# Shaping a Minibinder Against Ribonuclease VapC

A lone histidine, able both to pack against rings and to form hydrogen bonds, stands out in the binding site on ribonuclease VapC from Halobacteria. The rest of this mostly helical surface mixes leucines and valines with polar and acidic side chains.

Target sequence: MFVDTNALFAYFYRGSSQHDEARVAIEAIGDGELPYNPLVTNQYVLDEVVTLLLSRADCRAAHEALETILNEPTFRVLDVSPGLVEHAIEQFRRYDDQAISLTDHVIAVQADERGIDHLFTYDGDFRTFGITVVPHSA

Starting minibinder, 69 residues: MSEEELRKQYIIAMALARMIRFLEKNPEKTKNPELVDGIREMLEYYRKRNGPYRDYIEYLQERLEELAA

Computed backbone of the complex, before any changes:
Amino acid sequence: MFVDTNALFAYFYRGSSQHDEARVAIEAIGDGELPYNPLVTNQYVLDEVVTLLLSRADCRAAHEALETILNEPTFRVLDVSPGLVEHAIEQFRRYDDQAISLTDHVIAVQADERGIDHLFTYDGDFRTFGITVVPHSA
Amino acid sequence: MSEEELRKQYIIAMALARMIRFLEKNPEKTKNPELVDGIREMLEYYRKRNGPYRDYIEYLQERLEELAA
Repeated sequence: MFVDTNALFAYFYRGSSQHDEARVAIEAIGDGELPYNPLVTNQYVLDEVVTLLLSRADCRAAHEALETILNEPTFRVLDVSPGLVEHAIEQFRRYDDQAISLTDHVIAVQADERGIDHLFTYDGDFRTFGITVVPHSA
Repeated sequence: MSEEELRKQYIIAMALARMIRFLEKNPEKTKNPELVDGIREMLEYYRKRNGPYRDYIEYLQERLEELAA
């Protein structure tokens, strides 16, 4: 299952309103209680999460996120190749009337290329790409 | 060093560079000693453990001390 910036931010930032839900879900995946291991993300998402934690929390939270995402077997960080970015830019141009970030387009294209059908996010905008959003599947 | 470990070390180095760039773009944050000390500790931690990017991390340490001065 893919995981995006706001879900990881919720997991690492104790001040997030989704923190308790994200913590329970991600820990259950890591412990093998849920079938979504590994949680897949990419270098763009990692960069965004670290930047948000520096801005909204502190350096300790940013360091914890970096170490956990890179070293825990629960997580897998994919490369963002130039070809992937090119495809994401093409999609971004097609959806230019929507407030969807380039990083979100990169996630959608990469998930499709990898055959990943589920995304752990609190951002409903991803439903635009036909990916199944978790935890709120409605 | 494995290819996967080398890749992880590259990702770490870029994250550390992002922390320095964040301070460059938000100079008021350099007056927060907890933030500056935290970044200083992270840079030293990875400098001690990160062979292929050690010189780059030392450059980032120099930048941090310039920004915090």

Every structure and binding verdict here is predicted from a model of the interface, not measured. Each candidate carries mutations made to the best binder so far, called the incumbent.

## 1. I11F

I11F is strongly favored by the calculation and becomes the incumbent. On the binder's first helix, Ile11 rests against target Gln43 and Leu70. Phenylalanine keeps both and reaches Val77, suggesting that the ring covers more of this largely hydrophobic patch. Farther away, binder Tyr45 and Tyr46 gain interactions with the target's histidine, His63.

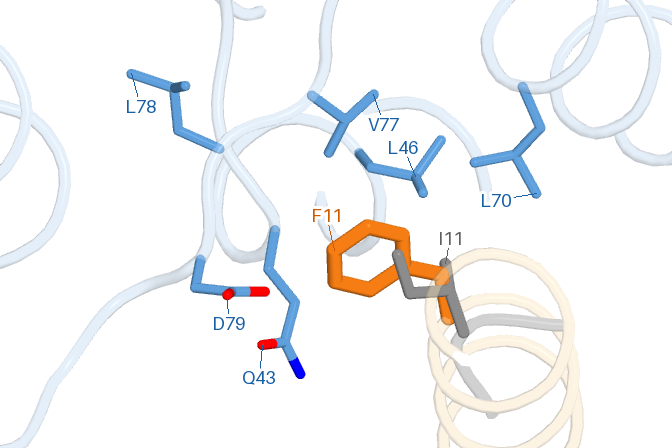
I11F, with the old side chain in gray, the new in orange, and target residues including Gln43, Leu70 and Val77 in blue. These views use one predicted model apiece and draw its polar contacts as dashes; the text goes by what most predictions agree on, which may be fewer bonds.

## 2. M14F + F22M

With M14F + F22M, predicted binding is reduced, and the incumbent stays. Binder Phe14 settles against target Gln43 and Asp47, which methionine only grazes. Binder Met22, however, keeps target Thr51 while giving up Leu54 and Ser55. That loss may outweigh the gain, though neither mutation is tested alone.

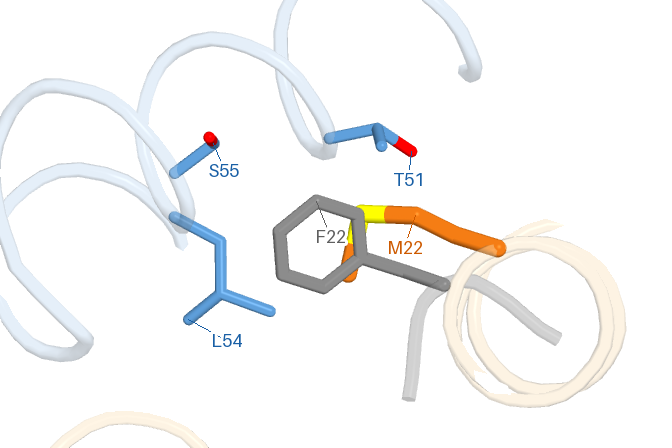
F22M beside target Thr51, Leu54 and Ser55.

## 3. F22I

The calculation strongly disfavors F22I. Like methionine, isoleucine at this first-helix position holds only target Thr51. A short, branched side chain apparently cannot span the surface out to Leu54 and Ser55, however hydrophobic it is.

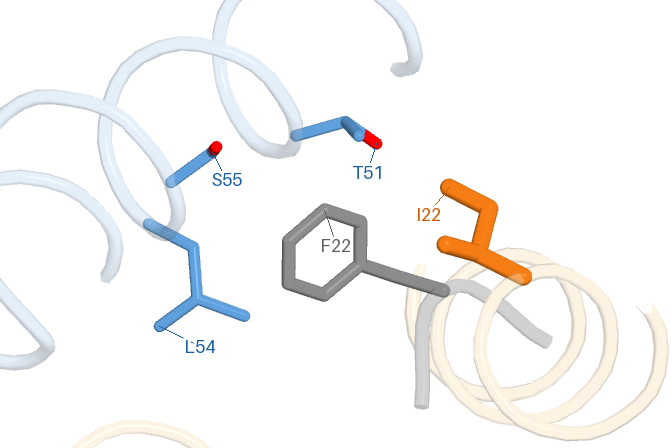
F22I with target Thr51, Leu54 and Ser55.

## 4. F22Y

F22Y leaves predicted binding about unchanged, so the binder keeps Phe22. Tyrosine loses target Leu54 but still lies against Thr51 and Ser55. An aromatic ring that reaches Ser55 seems to matter more than the leucine contact.

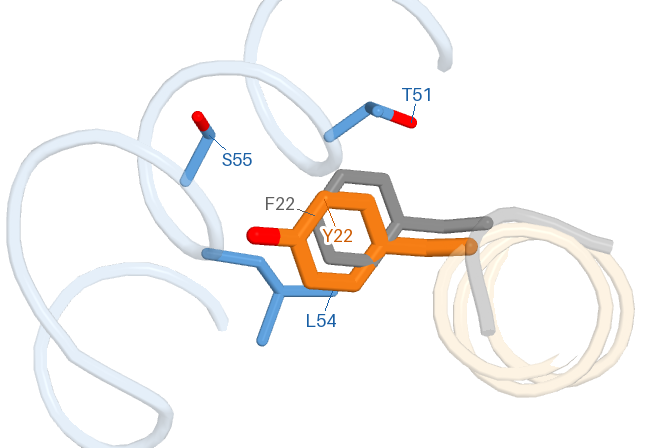
F22Y near target Thr51, Leu54 and Ser55.

## 5. R7I

Predicted binding is greatly reduced by R7I. Early in the binder's first helix, Arg7 forms a hydrogen bond to the backbone of target Val77 and a salt bridge with Asp79. The isoleucine side chain can make neither and finds no lasting contact, which probably explains the drop.

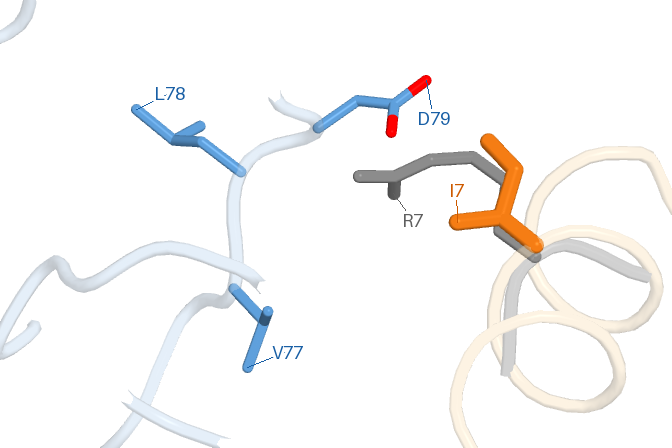
R7I alongside target Val77, Leu78 and Asp79.

## 6. F22Q + M42S

F22Q + M42S is heavily disfavored. In the incumbent, Phe22 covers target Thr51, Leu54 and Ser55, while Met42, on the binder's third helix, meets target Cys59 and His63. Smaller, polar replacements plausibly weaken both patches, but the model cannot place this candidate reliably, so its contacts are unknown.

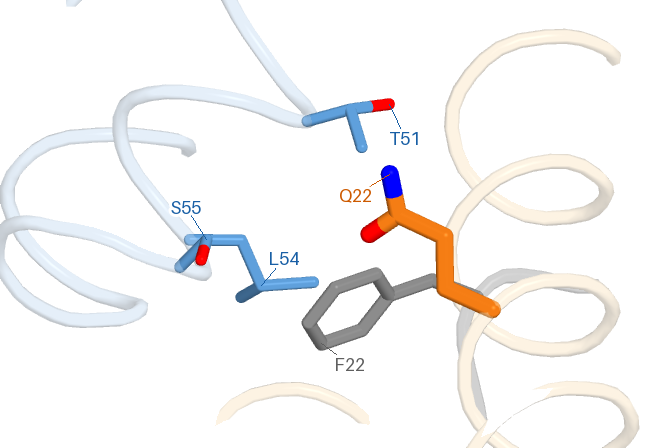
F22Q laid onto the earlier design's pose, with target Thr51, Leu54 and Ser55.

## 7. Y46W

Y46W sharply reduces predicted binding. From the binder's third helix, Tyr46 hydrogen-bonds to target His63 and Glu67 and leans on His63 and Leu66. Tryptophan is bulkier and lacks the hydroxyl, so it may not fit that arrangement. No dependable binding geometry emerges to confirm this.

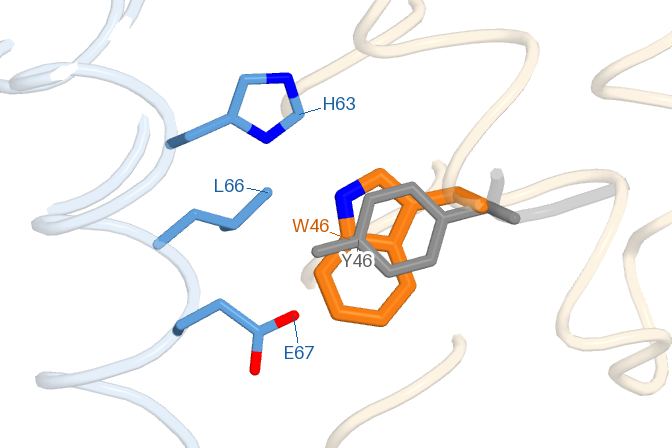
Y46W with target His63, Leu66 and Glu67.

## 8. M19I

Predicted binding is improved by M19I, which is carried forward. Both side chains reach from the binder's first helix to target Val50 and Leu54, so the contacts alone do not explain the gain. Perhaps the stiffer isoleucine gives up less freedom of motion on burial.

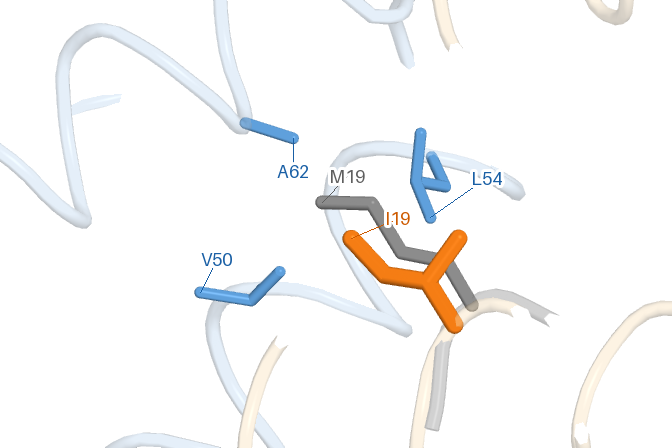
M19I near target Val50, Leu54 and Ala62.

## 9. Y10R

The calculation favors Y10R, giving a new incumbent. Binder Tyr10 only brushes target Gln43, whereas arginine forms a salt bridge with Asp79. This acidic loop residue already pairs with binder Arg7 and seems to welcome more positive charge. Binder Met14 also comes to rest on target Gln43.

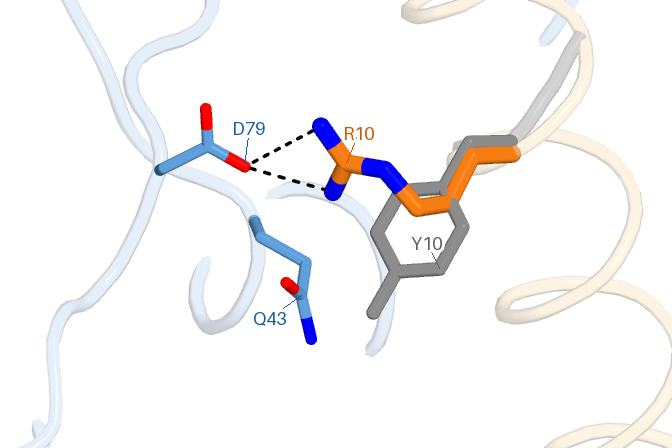
Y10R beside target Gln43 and Asp79.

## 10. I19T + Y46L

For I19T + Y46L, predicted binding is greatly reduced. Threonine offers less hydrophobic surface to target Val50 and Leu54, and leucine cannot reproduce the tyrosine's hydrogen bonds to target His63 and Glu67. Either could be responsible, and the modeled complex is too uncertain to show new contacts.

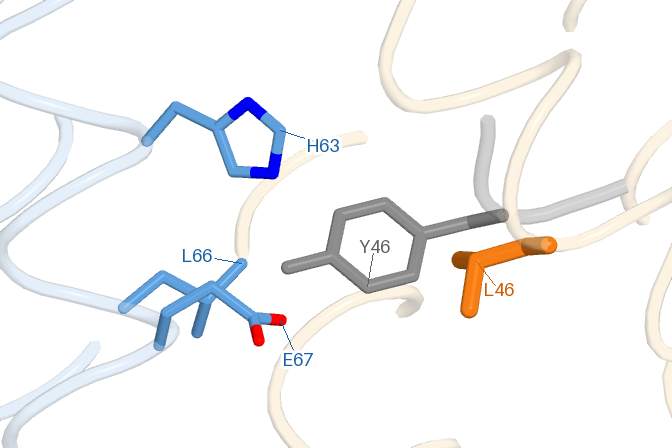
Y46L superimposed on the earlier design's pose, with target His63, Leu66 and Glu67.

## 11. Y46R

Y46R is strongly disfavored by the calculation. Arginine makes a salt bridge with target Glu67 but abandons His63 and Leu66, and contacts shift along the binder's first helix. Charge pairing appears to be a poor substitute for a ring that both packs and hydrogen-bonds.

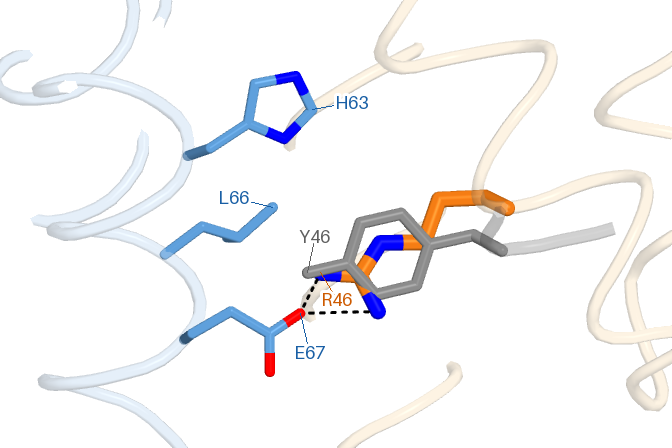
Y46R alongside target His63, Leu66 and Glu67.

## 12. K8Y

K8Y brings a large reduction in predicted binding. Binder Lys8 only skims target Leu70 and Asn71 in the incumbent, so its contacts explain little, and the candidate has no trustworthy placement. The ring may crowd this edge, or the lost charge may matter near an acidic surface.

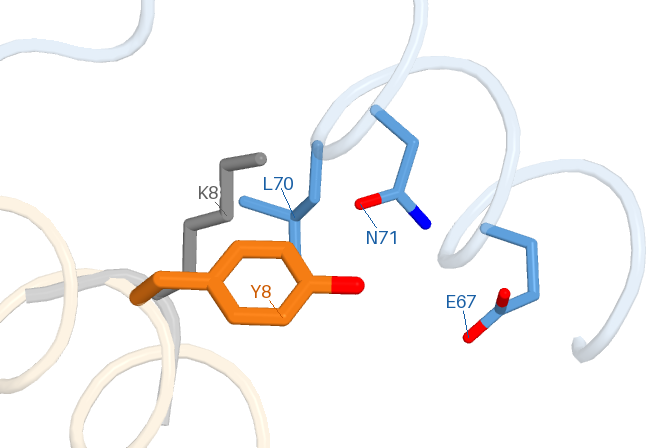
K8Y overlaid on the earlier design's pose, near target Glu67, Leu70 and Asn71.

## 13. Y45N

The calculation heavily disfavors Y45N. Tyr45, on the binder's third helix, lies against target His63, which the shorter asparagine hardly reaches. New links elsewhere, including a salt bridge from binder Arg49 to target Glu67, apparently cannot make up for uncovering the histidine.

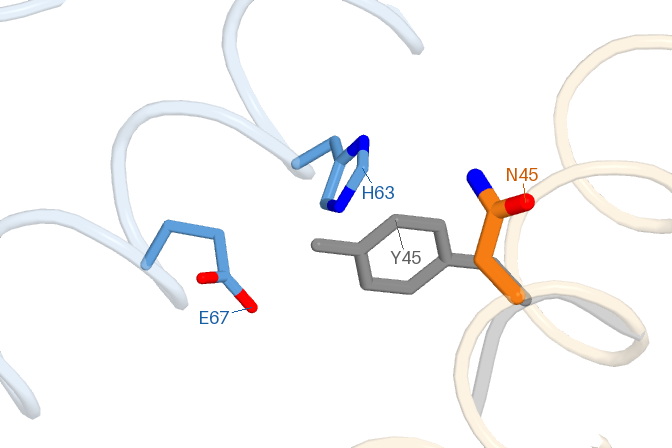
Y45N with target His63 and Glu67.

## 14. G38A

With G38A, predicted binding is sharply reduced. The added methyl on the binder's third helix touches target Cys59, which glycine scarcely meets. Yet binder Met42 loses that same cysteine, and binder Phe22 trades target Leu54 for Thr51. Even a small group may act as a wedge where helices approach closely.

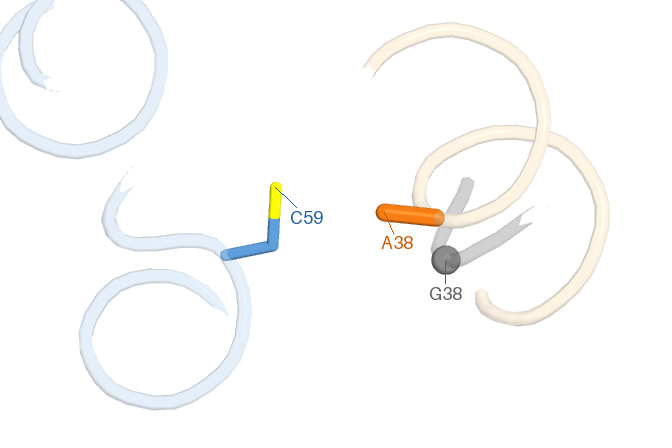
G38A beside target Cys59.

## 15. I19A + P52V

I19A + P52V is strongly disfavored. Binder Ala19 loses target Val50 and only grazes Leu54, probably leaving a gap. Binder position 52 makes no stable target contact before or after, but replacing a loop proline could disturb the fold, so the blame cannot be assigned.

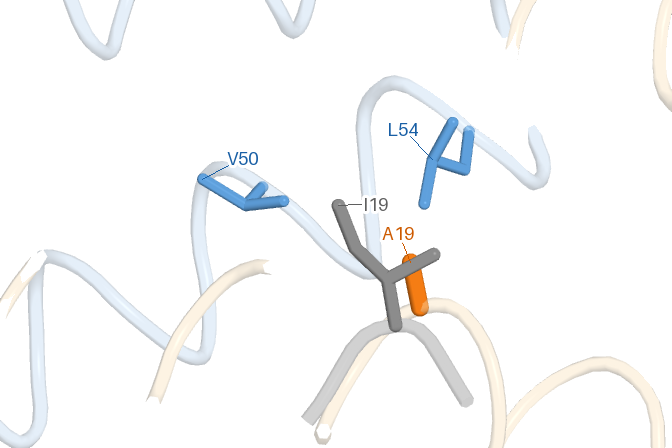
I19A near target Val50 and Leu54.

## 16. F11I + A15T

F11I + A15T improves predicted binding, and both mutations enter the incumbent. The restored binder Ile11 loses the ring's contact with target Asp79 but keeps Gln43, Leu70 and Val77, and its backbone hydrogen-bonds to Gln43.

Binder Ala15 touches only target Leu66. Threonine adds packing against Val50 and hydrogen bonds to Gln43 and Asp47, so its methyl and hydroxyl seem well suited to this boundary between oily and polar surfaces. It is a plausible source of the gain, but no candidate isolates it.

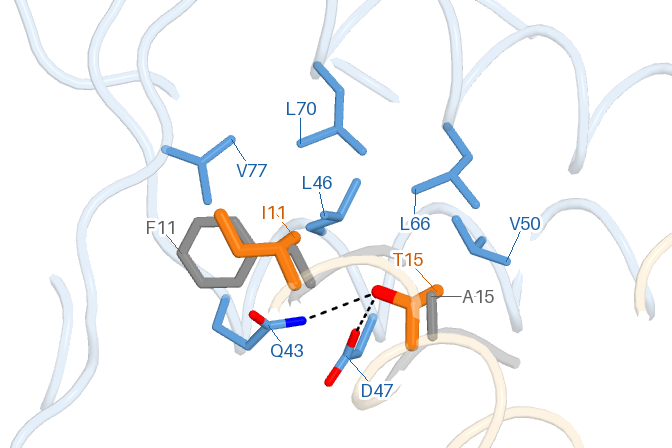
F11I + A15T among target residues including Gln43, Asp47, Val50, Leu66, Leu70 and Val77.

## 17. R7H

Predicted binding is essentially unchanged by R7H, and the binder retains Arg7. Histidine preserves the bond to the target's Val77 backbone and replaces the Asp79 salt bridge with a hydrogen bond. Set against isoleucine, this suggests that hydrogen bonding is the main requirement, at least with binder Arg10 supplying charge nearby.

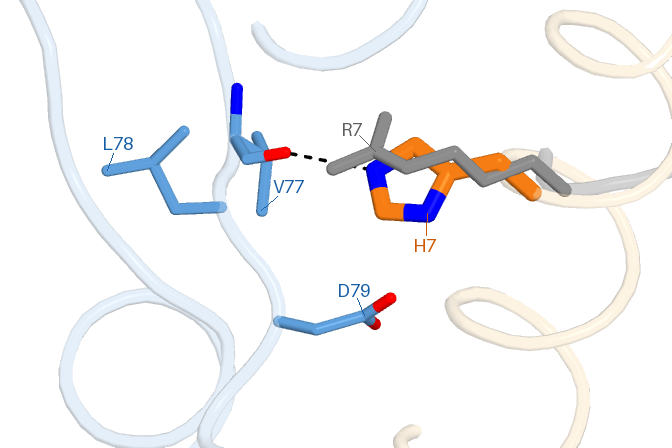
R7H with target Val77, Leu78 and Asp79.

## 18. E58D

The calculation is largely indifferent to E58D, so the incumbent stands. Neither side chain engages the target steadily from the binder's fourth helix, and the negative charge is conserved.

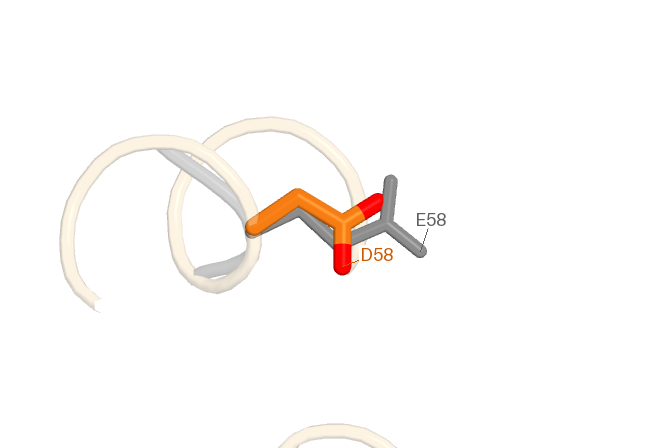
E58D, with no target residue close enough to be drawn.

## What the target asks of a binder

The best design overall is candidate 16, whose predicted binding is greatly improved over the start and whose interface is modeled with confidence. It carries Y10R + A15T + M19I, with position 11 back at isoleucine.

Final sequence: MSEEELRKQRIIAMTLARIIRFLEKNPEKTKNPELVDGIREMLEYYRKRNGPYRDYIEYLQERLEELAA

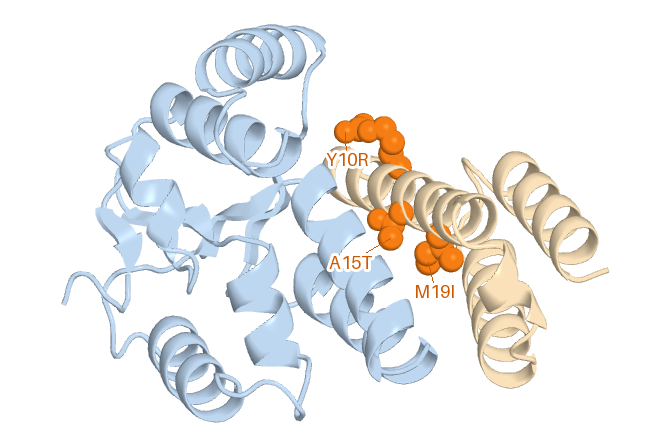
The final complex, with the target in pale blue, the binder in pale orange and side chains that differ from the start as orange spheres.

Along the binder's first helix, the predictions favor a hydrogen-bonding arginine or histidine at 7 for target Val77 and Asp79, with arginine at 10 pairing with the same aspartate. Position 11 suits a hydrophobic residue over target Leu70 and Val77: phenylalanine is preferred when 15 is alanine, but isoleucine together with threonine at 15 does better still. Isoleucine is favored at 19 against target Val50 and Leu54, and phenylalanine or tyrosine at 22 across target Thr51 and Ser55.

On the binder's third helix, the predictions favor keeping Tyr45 and Tyr46 around target His63, with Tyr46 also bonding to target Glu67. Binder Gly38 appears to leave room for its neighbor Met42 to reach target Cys59.

The calculations argue against removing the rings at binder positions 22, 45 and 46, enlarging 46 to tryptophan, placing isoleucine at 7 or tyrosine at 8, and adding even a methyl at 38. Small or polar residues at 19 and 42 are also suspect, though they appear only in paired mutations.